Student: Which surface does this minibinder cover on its target, precorrin-2 dehydrogenase from Bacteroidales?

Target: MKQFVPFLVNINNKNILIIGGGKAALLKAKGIYRFTSRVTILAPHITNELMEYPFRFIRREYKAGTVDDFFMVYACTDNAEINKEIGIECQRKNILYSVCDNPDMSSFVTPAIYKNDDVTISVGTNGNNPLKAIFIRNQIQQLIENNILKIENIIE

Starting binder: DEYDILEEIMAAVKKVDQKALIKLIKELVEESDGNSEEIQELKEALDNYENTKDHEAMDELVEAIYILYNAEKRERKRR

Computed backbone of the complex, before any changes:
């Protein structure tokens, strides 16, 4: 069982790589796009929905060395052995990485997130209970939207 | 019956019982002979969750369930 500690990571001017062009890659792209557009998608086939994002797109298969210029990598292909290979390379090179089908291999996991312009609230369950994480996030969102939990103009 | 399973699925969501939720969704998908858009979206969401097991995939899976449940609820009231 992995133990994750929460951090806020500065990704300003950092390049992010998503290896994969299908549904799993799309979900990660949707998530990270809330924070940056400095994203490269690398896959031999990339879905049309993913191509609507203002990202860089490289149509080829993963090969060793692909990760070298990136701060953060998502390994989200439809092949678990390729995803494992990407994770091992990132680990050796001290690159932040997520293996989409194996959070236990990952150096980071993404929590459930509520975000407005200047406040981010995250709920983490160490990758073990996504339903619980989204349930708690949704309750927090409802309290904010109903003006029960105040996150703006607190000092005024 | 598909609606009875959907009621159990909704109960699993409310109880935050992830293990029961996934088991019941698998049973629903396996027993469904429908080809509705809602069933196809549920199958895809389930497959994606099984492959990633992250909160983003769970969000989409729960949404697909709510859409299917509400569609079935409307169909029953029209009869």
């Amino acid at each position: 069982m992995k133990q994750f500690v929460p951090f806020l990571v500065n990704i300003n001017n950092k390049n992010i790589l998503i290896i994969g062009g299908g549904k799993a890659a799309l979900l990660k792209a949707k998530g990270i796009y809330r924070f940056t557009s400095r994203v490269t998608i690398l896959a031999p086939h990339i879905t049309n929905e993913l191509m609507e994002y203002p990202f860089r797109f490289i149509r080829r298969e993963y090969k060793a060395g692909t990760v070298d210029d990136f701060f953060m990598v998502y390994a989200c292909t439809d092949n678990a052995e390729i995803n494992k290979e990407i994770g091992i390379e990132c680990q050796r090179k001290n690159i932040l990485y997520s293996v989409c089908d194996n959070p236990d291999m990952s150096s980071f996991v993404t929590p459930a997130i509520y975000k407005n312009d200047d406040v981010t609230i995250s709920v983490g369950t160490n990758g073990n209970n996504p339903l619980k994480a989204i349930f708690i996030r949704n309750q927090i969102q409802q309290l904010i939207e109903n003006n029960i939990l105040k996150i703006e103009n607190i000092i005024e | 019956d598909e609606y009875d399973i959907l009621e159990e699925i909704m109960a699993a969501v409310k109880k935050v019982d992830q293990k029961a939720l996934i088991k019941l969704i698998k049973e629903l998908v396996e027993e469904s002979d429908g080809n509705s858009e809602e069933i196809q979206e549920l199958k895809e969401a389930l497959d994606n969750y099984e492959n990633t097991k992250d909160h983003e995939a769970m969000d989409e899976l729960v949404e697909a369930i709510y859409i299917l449940y509400n569609a079935e609820k409307r169909e029953r009231k029209r009869r």

Tutor: It spans a target helix carrying Lys23, Leu27 and Lys28, the backbone around Thr110, and a largely hydrophobic patch formed by Pro130, Leu131, Ile134 and Phe135. The structures here are computed, and every effect on binding is a prediction drawn from them, not a measurement.

Student: What do E44D and M58D do to the binder?

Tutor: They bring a large predicted loss. Glu44, in helix 3, only grazes the target's Lys23, while Met58, in helix 4, rests against Pro130, Leu131 and Ile134. The variant has no reliable placement. Putting a charge on that hydrophobic patch is probably costly, though this step cannot separate the edits.

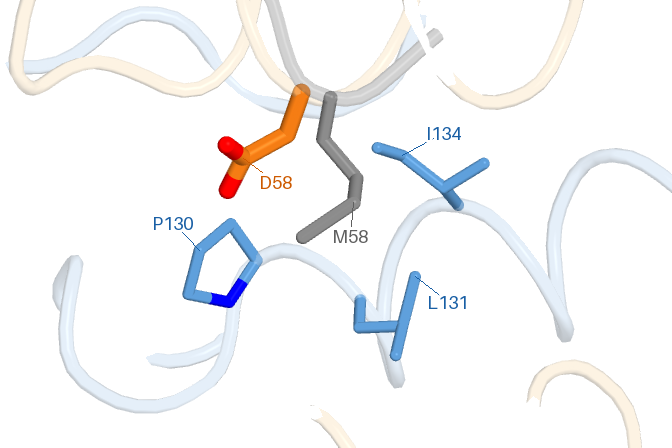
M58D beside the target's Pro130, Leu131 and Ile134, with the old side chain gray, the new one orange and target residues blue. Only one of the repeated predictions is pictured each time, with dashes for its possible hydrogen bonds; some don't hold up in repeat predictions, and the text doesn't count them.

Student: What about Y49E, in helix 3?

Tutor: A loss is predicted, again without a dependable pose. Tyr49 only brushes the target's Pro130, which explains little. Its ring may help support the binder's own fold.

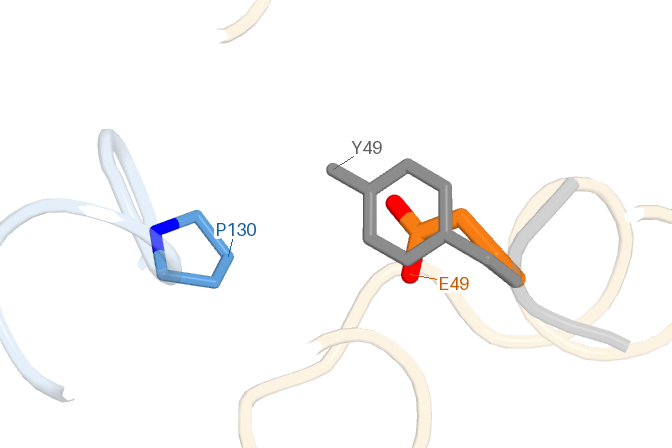
Y49E near the target's Pro130.

Student: And L21F, in helix 2?

Tutor: That is a predicted gain, and the variant becomes the parent sequence. Both side chains lie against the target's Leu131, but the broader ring may cover it better. Elsewhere, the binder's Val16 leaves Leu131 and Glu44 settles against the target's Lys23.

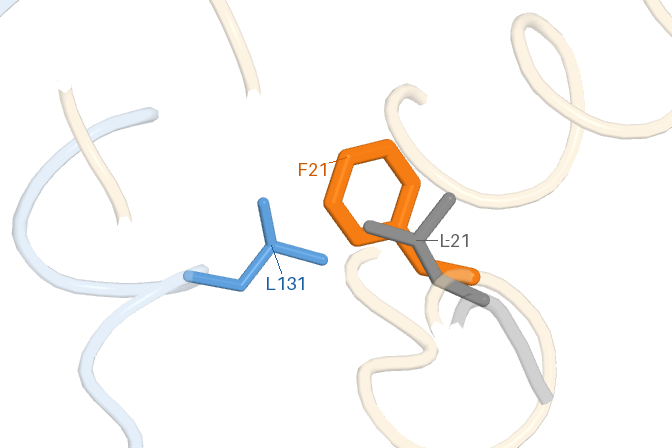
L21F beside the target's Leu131.

Student: How do N48Y, A57F and M58F fare together?

Tutor: They give a predicted loss. In helix 3, Tyr48 gives up asparagine's contact with the target's Lys23 and hardly reaches Ala24. In helix 4, Phe57 presses on Ala24 and Leu27, where alanine only skimmed Leu27, but Phe58 loses methionine's contact with Ile134. The rigid rings may fit poorly, though none can be singled out.

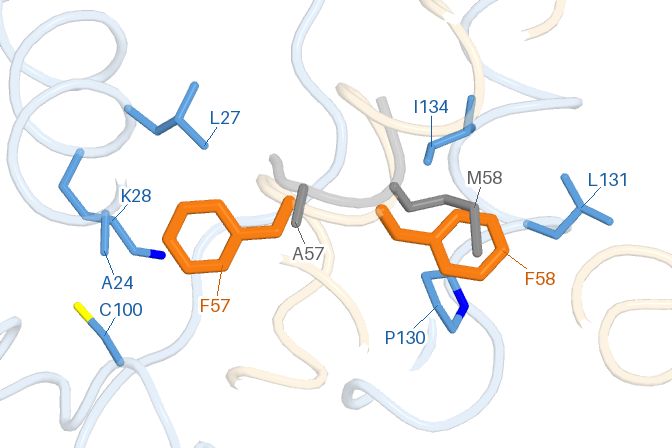
M58F and A57F with the target's Ala24, Leu27, Pro130, Leu131 and Ile134.

Student: What follows from E44Q and E56M?

Tutor: Predicted binding is essentially unchanged. Gln44 lets go of the target's Lys23, and position 56, in helix 4, trades a salt bridge with Lys28 for packing against Lys30. New contacts elsewhere, including the binder's Gln18 with the target's Asn129, may compensate. The parent sequence stays.

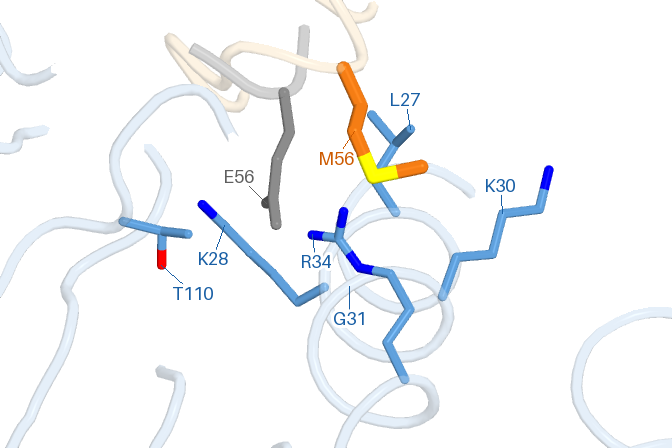
E56M near the target's Leu27, Lys28 and Lys30.

Student: And N48L with E56D?

Tutor: This pair yields a predicted gain and is carried forward. Where Asn48 met the target's Lys23, leucine lies against Ala24 and Leu27, a natural hydrophobic match. The shorter Asp56 keeps the Lys28 salt bridge and also packs against Leu27. Better coverage of Leu27 could explain the result, with either edit contributing.

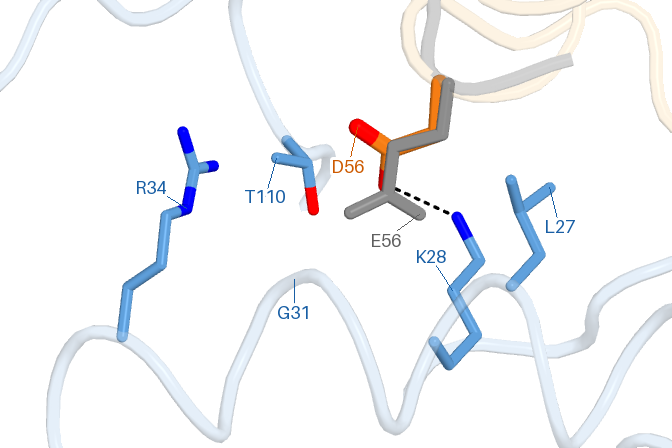
E56D beside the target's Leu27 and Lys28.

Student: What does D54W do, in the loop before helix 4?

Tutor: It causes a large predicted loss. Asp54 forms a salt bridge with the target's Lys28. Tryptophan instead contacts Ala24, Lys28, Cys100 and Asp101, hydrogen bonding to the last, while the binder's His55 slips off the target's Pro111. The added contacts apparently cannot make up for the missing charge pair or the bulk forced into this loop.

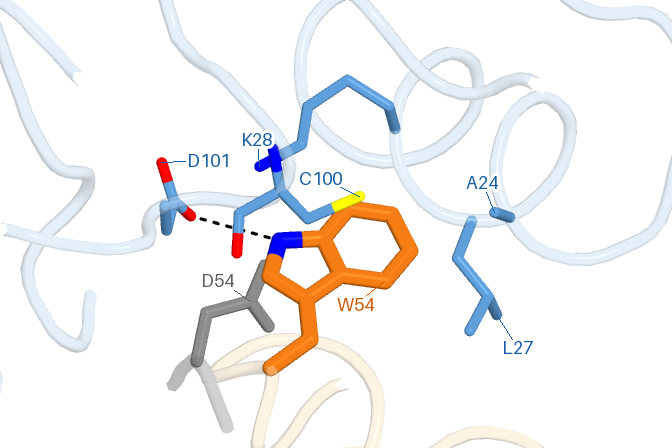
D54W among the target's Ala24, Lys28, Cys100 and Asp101.

Student: How about T52M, H55N and A57S?

Tutor: The predicted loss is large. In the parent sequence, Thr52 in helix 3 touches the target's Cys100, and Ala57 skims Leu27. His55 in helix 4 hydrogen bonds to the Thr110 backbone and nestles against Thr110, Pro111, Ala112 and Pro130. The variant cannot be placed with confidence, so its contacts offer no explanation.

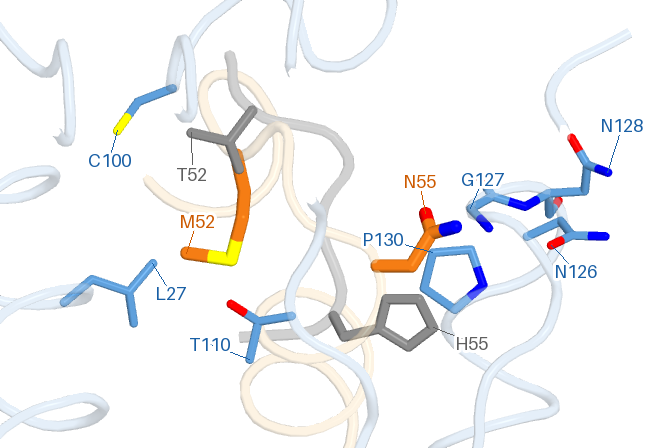
H55N and T52M, laid onto the earlier design's pose, near the target's Cys100, Thr110 and Pro130.

Student: And H55N with I65V?

Tutor: Here the prediction is a gain, and both edits join the parent sequence. Asn55 keeps the hydrogen bond to the target's Thr110 backbone and the contact with Pro111, shedding histidine's other packing. A compact polar group seems sufficient. Position 65, in helix 4, has no lasting target contact either way, but may still contribute.

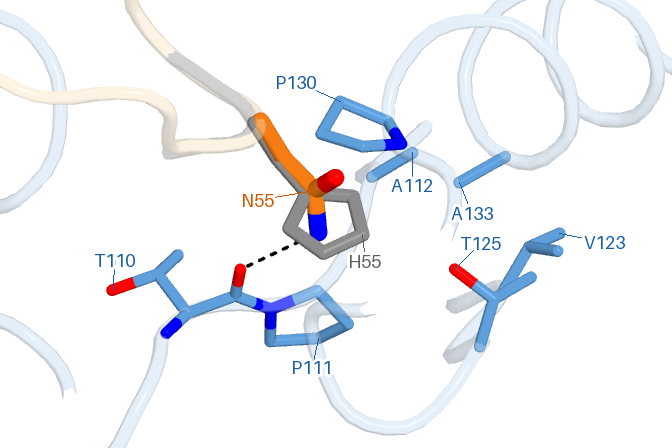
H55N near the target's Thr110, Pro111, Ala112 and Pro130.

Student: What does A57S do alone?

Tutor: It makes no real predicted difference and is not kept. Serine, like alanine, only brushes the target's Leu27. With H55N also tolerated, suspicion for the earlier loss falls on T52M or on that particular combination.

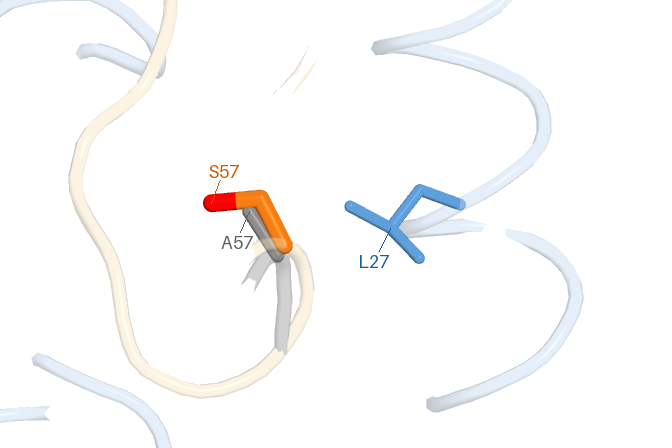
A57S beside the target's Leu27.

Student: And L48M?

Tutor: Predicted binding holds level, so leucine stays. Both residues lie against the target's Lys23, Ala24 and Leu27, suggesting that either medium-sized hydrophobic chain suits this spot.

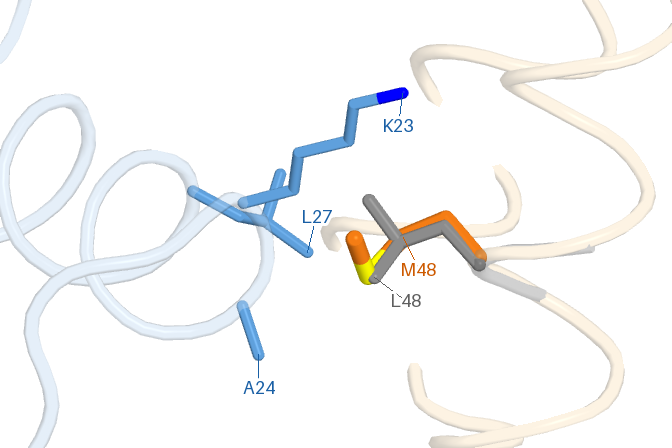
L48M with the target's Lys23, Ala24 and Leu27.

Student: What about E44D with K53E?

Tutor: Neither gain nor loss is predicted, and the parent sequence stands. Glu44 now forms a salt bridge with the target's Lys23, which aspartate preserves. Loop position 53 only grazes Pro130 with either charge. The tolerance of E44D here points toward M58D as the trouble in the first step.

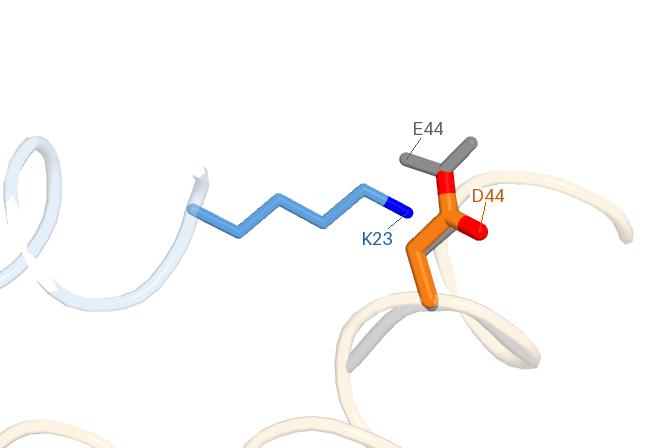
E44D beside the target's Lys23.

Student: How do V16T, K26R and T52L turn out?

Tutor: They produce a predicted gain, and all are retained. In the loop after helix 1, Thr16 keeps valine's packing against the target's Lys132 and Phe135 and adds a backbone hydrogen bond to Asn129. Leu52 sits against Ala24 and Cys100, whereas threonine had come to only skim Cys100 and Pro103. Position 26, in helix 2, makes no stable target contact before or after. The new bond and fuller packing are both plausible causes.

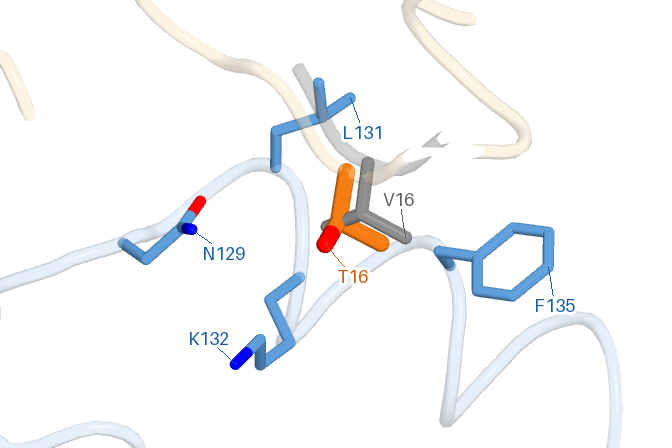
V16T with the target's Asn129, Lys132 and Phe135.

Student: And K14P with F21H?

Tutor: A large predicted loss results. Position 14, in helix 1, just brushes the target's Phe135 either way, and His21 still meets Leu131, but the binder's Thr16 loses its bond to Asn129. Proline may distort the helix, and polar histidine may suit Leu131 less well than phenylalanine. Either could be responsible.

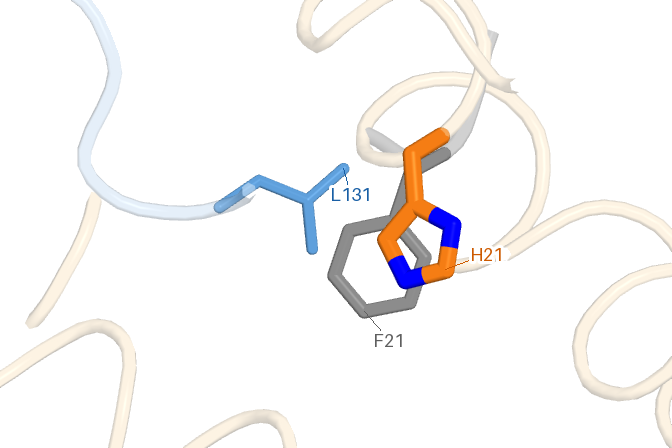
F21H beside the target's Leu131.

Student: What comes of V13I and N51P?

Tutor: The prediction hardly moves, and neither is adopted. In helix 1, Ile13 packs against the target's Phe135 as valine does. In helix 3, Pro51 lightly touches Cys100 and Asp101, much as asparagine grazes Asp101.

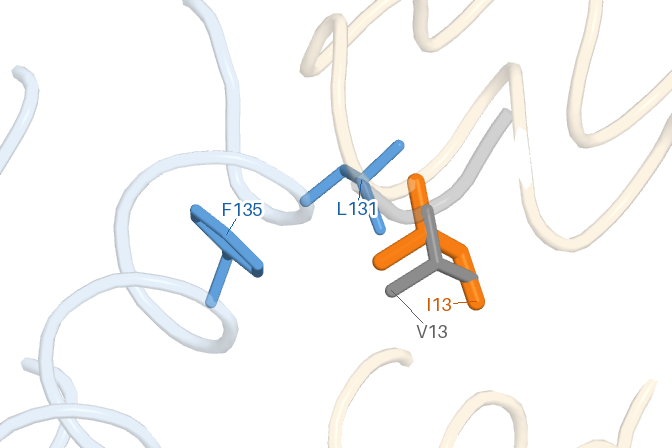
V13I near the target's Leu131 and Phe135.

Student: And K14V?

Tutor: No appreciable change is predicted, so Lys14 remains. Valine likewise only skims the target's Phe135. Losing the lysine therefore seems harmless, which implicates proline itself or His21 in the earlier loss.

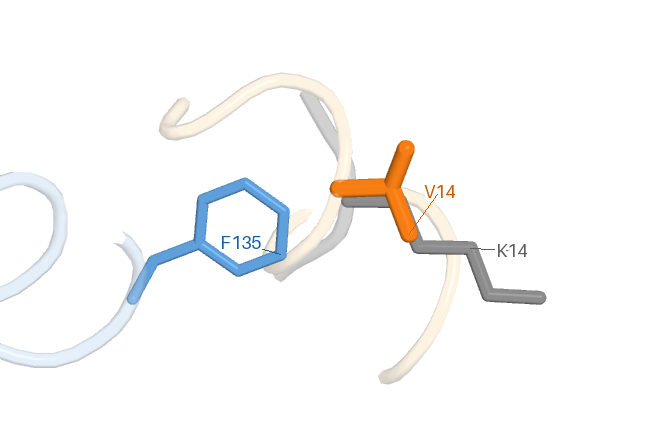
K14V near the target's Phe135.

Student: What does D59G do, in helix 4?

Tutor: It leaves predicted binding about the same and is not kept. Asp59 packs against the target's Ile134 and forms a salt bridge with Arg137, while glycine retains only a faint touch on Ile134. That bridge apparently adds little.

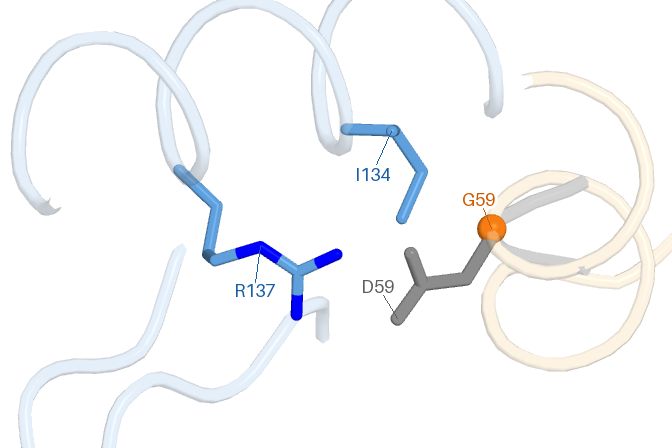
D59G near the target's Ile134 and Arg137.

Student: Which design comes out best overall?

Tutor: The one carrying V16T, L21F, K26R, N48L, T52L, H55N, E56D and I65V. It shows a large predicted gain over the start, with a confidently modeled interface.

Final binder: DEYDILEEIMAAVKKTDQKAFIKLIRELVEESDGNSEEIQELKEALDLYENLKDNDAMDELVEAVYILYNAEKRERKRR

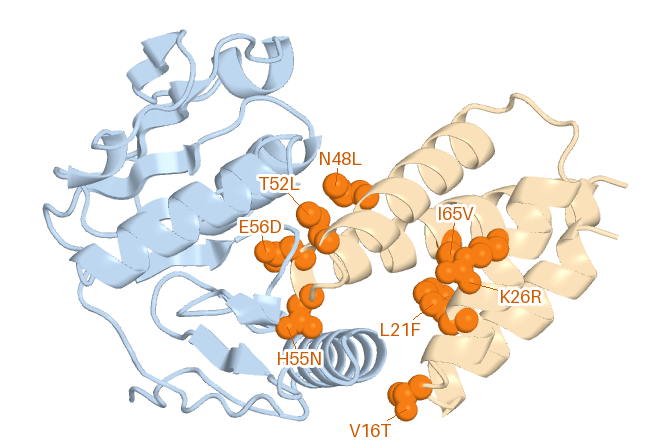
The whole final complex, with the target pale blue, the binder pale orange and the side chains that differ from the start as orange spheres.

Student: So what does this target want from a binder?

Tutor: The predictions favor hydrophobic cover for the target's Pro130 to Phe135 patch, supplied by the binder's Phe21, Met58, Val62 and valine or isoleucine at 13. Phe21 has the clearest support, having been changed alone. Near the target's Ala24, Leu27 and Cys100, they favor leucine or methionine at binder position 48 and leucine at 52.

Among polar contacts, they favor the binder's Asp54 and Asp56 facing the target's Lys28, with Thr16, Gln18 and Asn55 hydrogen bonding to Asn129, Leu131 and Thr110 respectively. The salt bridges from binder positions 44 and 59 look less important.

They argue against tryptophan at 54 and glutamate at 49. Less certainly, since these edits come in groups, they also disfavor aspartate at 58, methionine at 52, proline at 14, histidine at 21, and aromatic rings at 48, 57 and 58 together.